The target is a DUF559 domain-containing protein from Pyramidobacter.

Target sequence: MLKNDFAKSISKNTDESFELEFAFAAPERRWRADIAFPRVKVAVEIDGGTWTLGRHNRPGSVLKDMEKGNGYATRGWLVFHAPWEWIEDGEKVSELKEAVCKAIEKRQIEIFYGLGR

Starting binder, a 93-residue minibinder: MSEKEEEKELKEKLEELKKFLKVLYKKYKRLAERNPDNEEIKEMAKIAEKIYKIFKKIIKKKLSLEEAKKIYEEVRELAKILYELLEELEAKQ

The two are predicted to dock like this:
């Protein structure tokens, strides 16, 4: 719900379509982006465990996060990470939205100039 | 590259150019909304909208390869000008 509203706000401001739970590495891997703007390859990962005591005590989870991060990188994605607390915080969500919109807009410009003659 | 492959690639470029013109039109519109007393910005928003809508209609027509190439090149240059002016106008605000 909050994730969808956040993505819709960015989509409205940038005129860029989004998908939730997007499989950016199919069929090779089952990784999914919480929020994706696939045309411009911008993703937002929302981490629910930042405030929990258990996240830092699970080394396997950290290694999987690193592997997924490299999966994004090798596929040309620009990825933003935010805890759920930021999405619920008016100031933090506004800062994140602005940053994501700027990244999307930069990629839109890059696509245009890349069209060539 | 075969003529058929060239036509497909050009059609894809035209669709991407249309998307960019829509992005520009929306950005001009938002800038005009944030600056209601600025007549230049309001006029540019109207121009950007017209360019987008006219281009959208033109590329729906059956165009020869030569016509499509000419339209693409001309409108691409126009889009570049619109983008550069938008950046200049945004910097002044």
């Amino acid at each position: 719900m909050l994730k969808n509203d956040f993505a819709k706000s960015i989509s409205k401001n940038t005129d860029e379509s989004f998908e939730l739970e997007f499989a950016f590495a199919a069929p090779e891997r089952r990784w999914r982006a919480d929020i994706a703007f696939p045309r411009v390859k911008v993703a937002v990962e929302i981490d629910g465990g930042t405030w929990t005591l258990g996240r830092h005590n699970r080394p396997g989870s950290v290694l999987k996060d690193m592997e997924k991060g490299n999966g994004y990188a090798t596929r040309g994605w620009l990825v933003f990470h935010a805890p759920w607390e930021w999405i619920e915080d008016g100031e933090k969500v506004s800062e994140l939205k602005e940053a994501v919109c700027k990244a999307i807009e930069k990629r839109q410009i890059e696509i245009f100039y890349g069209l060539g003659r | 590259m075969s003529e058929k492959e060239e036509e497909k690639e050009l059609k894809e470029k035209l669709e991407e150019l249309k998307k960019f013109l829509k992005v520009l039109y929306k950005k001009y519109k938002r800038l005009a909304e944030r600056n209601p007393d600025n007549e230049e910005i309001k006029e540019m928003a109207k121009i950007a909208e017209k360019i987008y809508k006219i281009f959208k209609k033109i590329i729906k027509k059956k165009l020869s390869l030569e016509e499509a190439k000419k339209i693409y090149e001309e409108v691409r240059e126009l889009a570049k000008i619109l983008y550069e002016l938008l950046e200049e106008l945004e910097a002044k605000q």

Every structure here, and every effect on binding, is computed from models; nothing has been tested at the bench.

## Ile47Glu

If you make Ile47Glu in this binder, predicted binding to the target goes down, and by a lot. The starting design stays the incumbent. Position 47 sits on the binder's second helix, and Ile47 has no lasting contact with the target. With Glu47 in its place, the modeling no longer settles on a trustworthy way for the two proteins to dock. So the damage doesn't come from a lost contact. A plausible inference is that Ile47 helps hold the binder's own helices together, and that a charged side chain is unwelcome there.

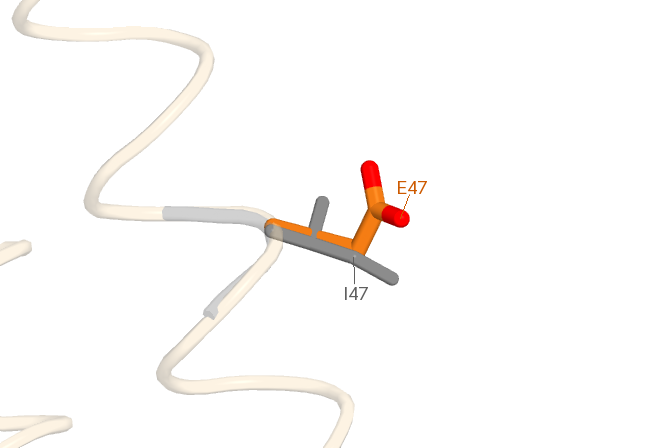
Close-up of Ile47Glu, with the old side chain in gray and the new one in orange; the target is colored blue, but none of its residues lies close enough to be drawn. These views use one predicted model apiece and draw its polar contacts as dashes; the text counts only contacts that most of the models share.

## Lys19Leu

Summary line: Lys19Leu and predicted binding to the target. Direction: downward, again by a wide margin. The incumbent is unchanged. Lys19 is on the binder's first helix and lies against the target's Arg39, so two positive charges sit close together. Replacing Lys19 with leucine removes that clash of charge, which sounds helpful on paper. Yet the model finds no dependable placement for the Leu19 binder, which leaves no new contacts to compare. The old contacts don't explain the result.

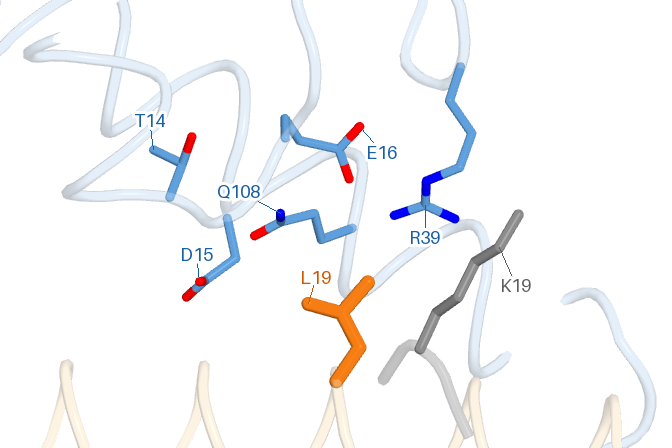
Close-up of Lys19Leu near the target's Thr14, Asp15, Glu16, Arg39 and Gln108.

## Lys80Val/Tyr83His

For the Lys80Val/Tyr83His variant, predicted affinity for the target relative to the incumbent rises. Both substitutions are carried forward, and this design becomes the incumbent. Both positions are on the binder's third helix, facing the target's C-terminal helix. Lys80 rests on the target's Phe112 and Tyr113; Val80 keeps Phe112 and gives up Tyr113. Tyr83 touches Ile109 and Tyr113, and His83 holds both while adding a hydrogen bond to Tyr113. Elsewhere, the binder's Phe20 now also reaches Gln108. Our inference is that a nonpolar side chain suits the ring of Phe112 while histidine offers Tyr113 a polar partner. The substitutions arrive together, so neither can claim the gain alone.

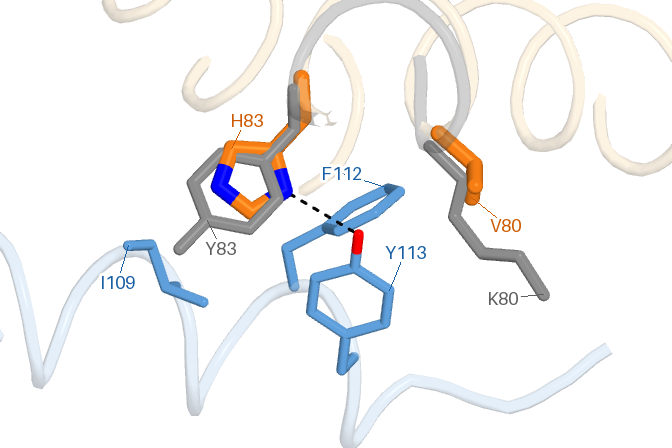
Close-up of Lys80Val/Tyr83His beside the target's Ile109, Phe112 and Tyr113.

## Lys19Leu, on the new incumbent

The binder bearing Lys19Leu is predicted to engage the target more tightly than the incumbent does. Leu19 is carried forward. This is the substitution that did so badly in the starting design, now made alongside Val80 and His83. Lys19 still sits against Arg39 with its matching charge; Leu19 lies on Gln108 instead. The whole binder also shifts in its docking. Phe20 now touches Tyr113, and Val23 reaches Glu105 and Ile109. In exchange, Lys13 leaves Leu115, Phe20 leaves Gln108, and Lys27 loses its salt bridge with Glu105. Relief from the like charges may contribute, but that was equally on offer the first time. The value of Leu19 evidently depends on what surrounds it.

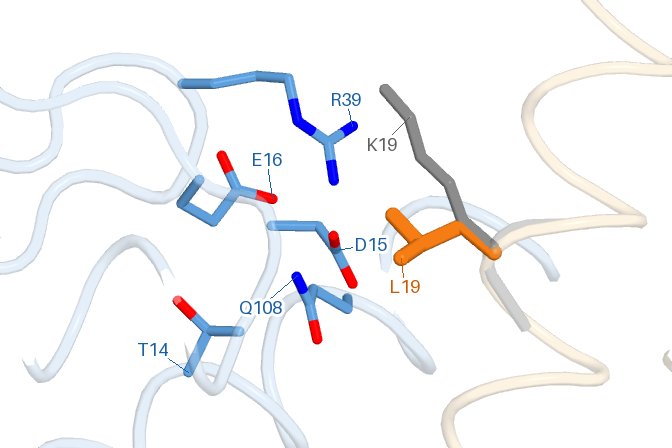
Close-up of Lys19Leu, with the old binder laid onto the new pose, near the target's Thr14, Asp15, Glu16, Arg39 and Gln108.

## Leu17Ala/Val23Trp

What Leu17Ala/Val23Trp does to predicted binding is weaken it, severely. The incumbent stays. Both positions are on the first helix. Leu17 lies on the target's Phe112, whereas the much smaller Ala17 only grazes Phe112 and Leu115. Trp23 keeps Val23's contacts with Glu105 and Ile109, and exchanges its packing on Gln108 for a hydrogen bond.

The surroundings rearrange too. Leu19 moves from Gln108 to Arg39, Lys27 regains its salt bridge with Glu105, and Arg30 hydrogen-bonds to the backbone of Asn13. Meanwhile Phe20 loses Tyr113, and Lys26 loses its own hydrogen bond to the Asn13 backbone. The thinner nonpolar contact at Phe112 is a likely part of the cost, though the pair can't be separated.

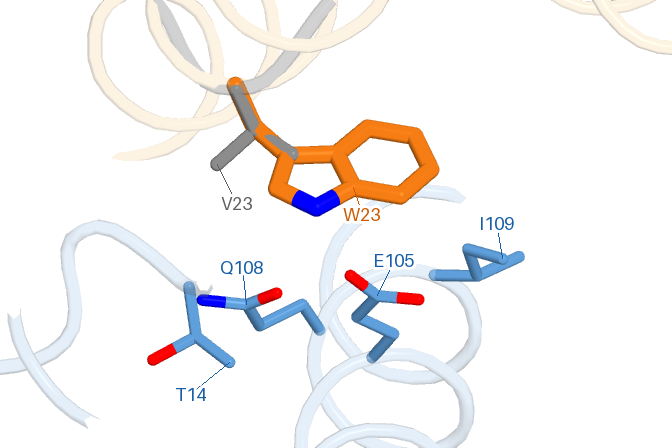
Close-up of Val23Trp, with the old binder laid onto the new pose, near the target's Thr14, Glu105, Gln108 and Ile109.

## Glu12Arg/Glu16Asp/Lys22Leu

If you make Glu12Arg/Glu16Asp/Lys22Leu in this binder, predicted binding to the target goes up. All of these substitutions are carried forward into a new incumbent. They sit along the first helix. Position 12 touches nothing on the target, before or after. Asp16 keeps Glu16's salt bridge with the target's Arg39, and swaps contact with Leu115 for contact with Ile111.

Lys22 gives up its salt bridge with Asp15, and Leu22 rests on Thr14. Asp15 isn't left unpaired, because the binder's Lys18 now forms a salt bridge with it. Leu19 trades Gln108 for Asp15 and Arg39. Lys13 loses its hydrogen bond to the backbone of Arg117, and Arg76 no longer crowds that residue's like charge. One reading is that position 22 can afford to be nonpolar while Lys18 answers Asp15. The credit still belongs to the group.

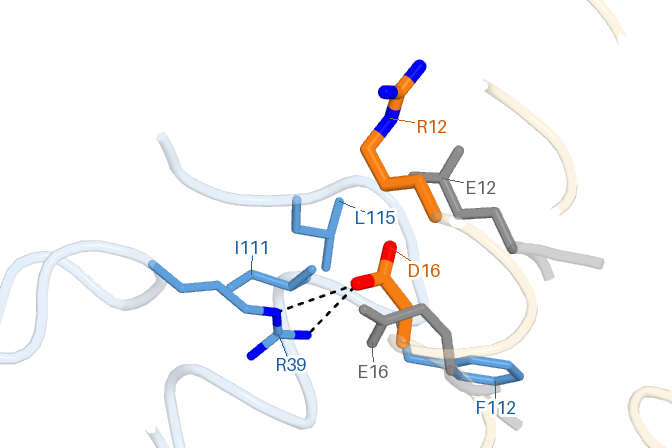
Close-up of Glu16Asp and Glu12Arg near the target's Arg39, Ile111, Phe112 and Leu115.

## Glu77Lys/Ala79Gly

Summary line: Glu77Lys/Ala79Gly and predicted binding to the target. Direction: none to speak of. The incumbent stays. Both positions are on the third helix, and in the incumbent neither has a lasting contact with the target. Lys77 and Gly79 don't find one either. Even reversing the charge at position 77 leaves the estimate about where it was, which fits a site too far from the target for charge to matter much.

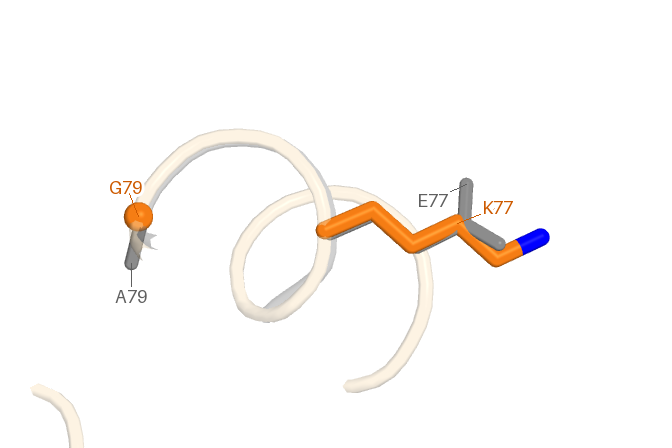
Close-up of Glu77Lys/Ala79Gly, with no target residue close enough to be drawn.

## Leu24Val

For the Leu24Val variant, predicted affinity for the target relative to the incumbent stays roughly level. Nothing is carried forward. Position 24 is on the first helix, but it has no steady contact with the target as leucine or as valine. The swap is also gentle: one nonpolar side chain for a slightly smaller one. That probably explains why so little changes.

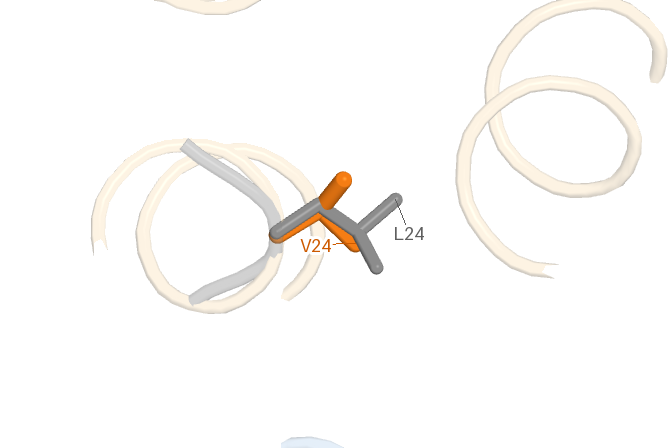
Close-up of Leu24Val, with no target residue close enough to be drawn.

## Leu14Asn/Lys18Tyr

The binder bearing Leu14Asn/Lys18Tyr is predicted to engage the target about as tightly as the incumbent does. The incumbent stays. Position 14, on the first helix, is clear of the target with either residue. Position 18 is the one at the interface. Lys18 makes a salt bridge with the target's Asp15; Tyr18 replaces it with a hydrogen bond to Asp15 and also lies against it. The inference is that Asp15 accepts a neutral polar partner here nearly as well as a positive one, with the caution that two substitutions are being read as one.

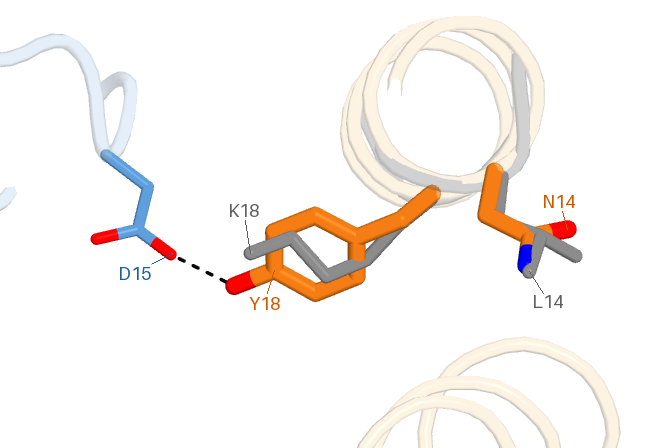
Close-up of Lys18Tyr and Leu14Asn near the target's Asp15.

## Leu19Gln

What Leu19Gln does to predicted binding is weaken it, and heavily. The incumbent stays. This one is instructive, because the contacts look richer. Leu19 lies on the target's Asp15 and Arg39. Gln19 keeps both, touches Gln108 as well, and adds hydrogen bonds to Gln108 and to the backbone of Asp15. The visible loss is elsewhere, where Lys26 no longer packs against Glu105. Perhaps a polar side chain pays more to leave water than its new hydrogen bonds return. The contacts alone would not have told you.

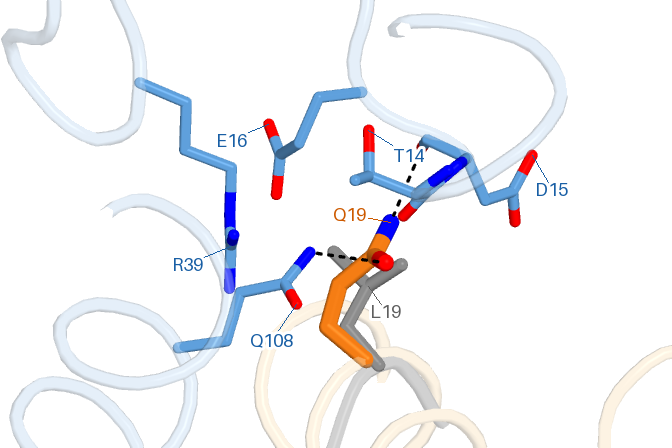
Close-up of Leu19Gln near the target's Thr14, Asp15, Glu16, Arg39 and Gln108.

## Leu22Met/Tyr52Phe

If you make Leu22Met/Tyr52Phe in this binder, predicted binding to the target goes down by a large step. The incumbent stays. Met22 keeps Leu22's contact with the target's Thr14 and adds Asp15. Tyr52, on the second helix, has only a marginal touch on Asp15, and Phe52 has none. The bigger change is at Lys26, which loses both its packing and its salt bridge with Glu105. Losing that pairing of opposite charges may be what hurts, but which substitution disturbs it remains open.

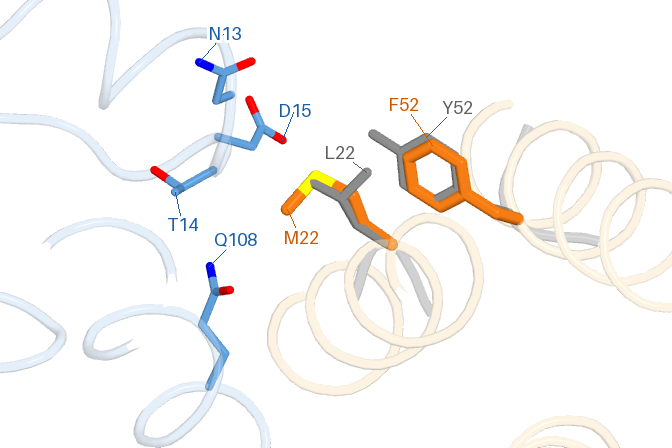
Close-up of Leu22Met/Tyr52Phe near the target's Asn13, Thr14, Asp15 and Gln108.

## Leu19Glu/Tyr52Phe

Summary line: Leu19Glu/Tyr52Phe and predicted binding to the target. Direction: downward, by a wide margin. The incumbent stays. Leu19 sits between the target's Asp15 and Arg39, and Tyr52 grazes Asp15. With both substitutions in place, the model can't commit to any one docking, so there are no new contacts to read. Glu19 would bring a negative charge near the negative Asp15, a reasonable suspect, although Arg39 close by might have welcomed it. Phe52 can't be ruled out as a contributor.

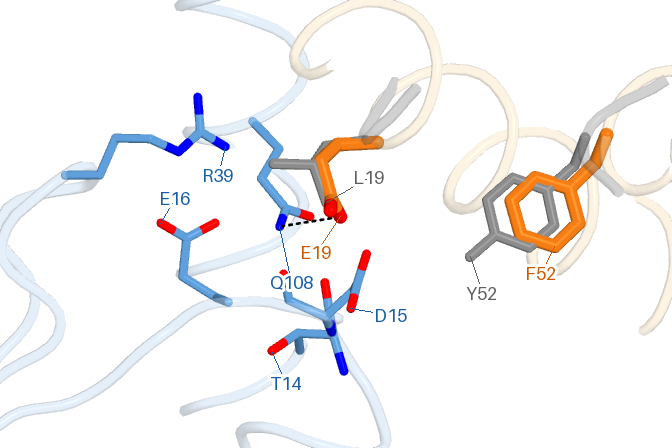
Close-up of Leu19Glu/Tyr52Phe near the target's Thr14, Asp15, Glu16, Arg39 and Gln108.

## Arg76Met

For the Arg76Met variant, predicted affinity for the target relative to the incumbent falls sharply. The incumbent stays. Arg76, on the third helix, lies against the target's Phe112, and Met76 does the same. The only other change is that Lys26, over on the first helix, stops packing on Glu105. That seems too little to account for so large a drop. The substitution does remove a positive charge, but the contacts show no partner for it, so the cause stays unexplained.

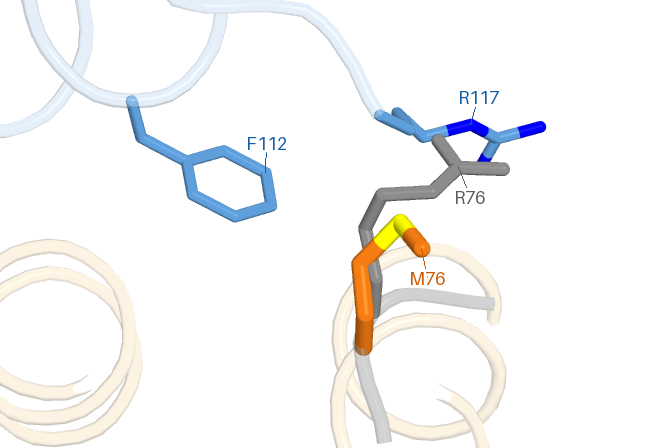
Close-up of Arg76Met near the target's Phe112 and Arg117.

## Leu22Ala

The binder bearing Leu22Ala is predicted to engage the target less tightly than the incumbent does. The incumbent stays. Leu22 rests on the target's Thr14; Ala22 loses that and only brushes Asp15. The neighboring lysines reshuffle: Lys26 takes over the salt bridge with Asp15 from Lys18, but drops its hydrogen bond to the Asn13 side chain and its packing on Glu105. A smaller side chain covers less nonpolar surface, and that is the simplest inference here.

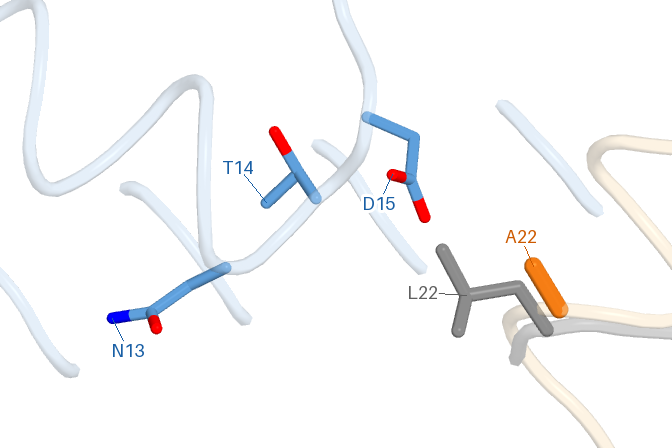
Close-up of Leu22Ala near the target's Asn13, Thr14 and Asp15.

## Leu17Tyr/Lys26Gln

What Leu17Tyr/Lys26Gln does to predicted binding is weaken it, by a large amount. The incumbent stays. Tyr17 still lies on the target's Phe112, as Leu17 does, and the binder's Ala79 now touches Phe112 too. At position 26, Lys26 hydrogen-bonds to both the backbone and the side chain of Asn13, and it packs on and forms a salt bridge with Glu105. Gln26 keeps only the bond to the backbone. Glutamine has no charge to offer Glu105, which probably matters, though Tyr17 may share the blame.

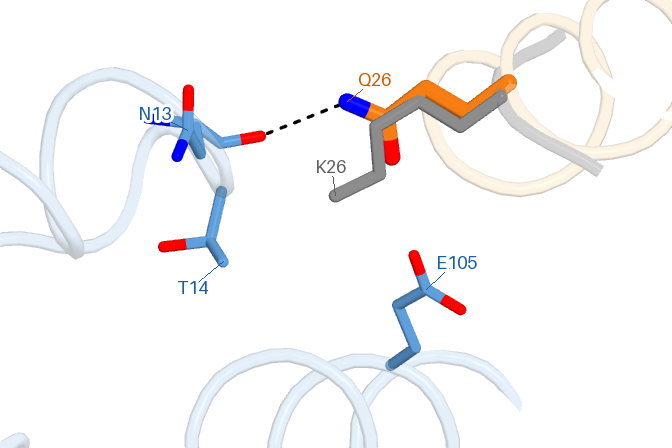
Close-up of Lys26Gln near the target's Asn13, Thr14 and Glu105.

## Lys4Ala

If you make Lys4Ala in this binder, predicted binding to the target stays put, near enough. The incumbent stays. Position 4 is near the start of the first helix and has no steady contact with the target, as lysine or as alanine. Removing a charge that far from the interface would be expected to do little.

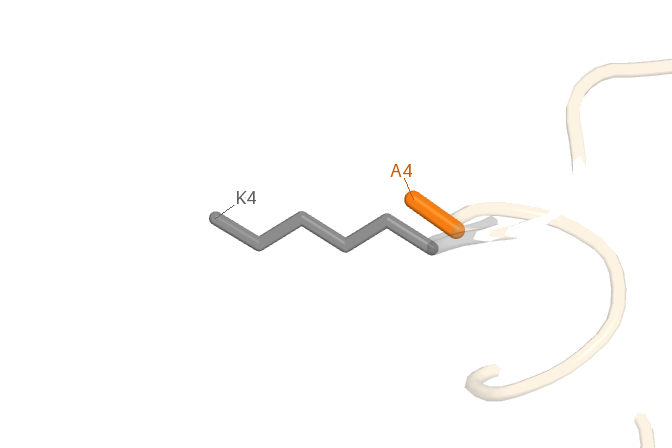
Close-up of Lys4Ala, with no target residue close enough to be drawn.

## The best design

The overall best is the design that took on Glu12Arg/Glu16Asp/Lys22Leu, on top of Lys80Val/Tyr83His and Lys19Leu. It is predicted to bind far more strongly than the starting binder.

Final sequence: MSEKEEEKELKRKLEDLKLFLLVLYKKYKRLAERNPDNEEIKEMAKIAEKIYKIFKKIIKKKLSLEEAKKIYEEVRELAVILHELLEELEAKQ

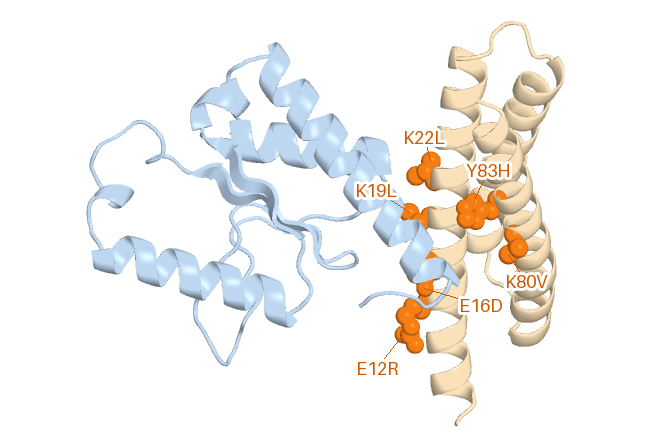
The whole final complex, target in pale blue and binder in pale orange, with the side chains that differ from the start shown as orange spheres.

## What this target wants from a binder

The predictions favor a first helix that carries most of the interface, with the third helix in support. Along the first helix, nonpolar side chains do much of the work. Leucine is favored at 17, against Phe112, though alanine and tyrosine were each tried only with a partner substitution. Leucine is favored at 22, by Thr14: alanine alone is predicted to be worse, and methionine fares badly in a pair. Leucine is also favored at 19, beside Asp15 and Arg39, but only once Val80 and His83 are in place. Phe20 and Val23 meet the target's C-terminal helix; Phe20 was never varied, and tryptophan at 23 was tried only in a losing pair.

Charge belongs around that nonpolar strip, matched to the target. The models favor an acid at 16 for Arg39, lysine at 26 for Glu105 and Asn13, and lysine or perhaps tyrosine at 18 for Asp15. Arg30 also pairs with Glu105 in the final model, untested by substitution. On the third helix, valine at 80 and histidine at 83 are favored as a pair, and arginine at 76 is worth keeping even though its contacts don't say why.

What to avoid, on these predictions, is a polar or acidic side chain at 19, a trimmed one at 22, and an acid at 47, far from the target though it is. Positions 4 and 24 look free to change, as do 77 and 79 together. And a substitution that fails in one background may deserve a second try in another, as Leu19 shows.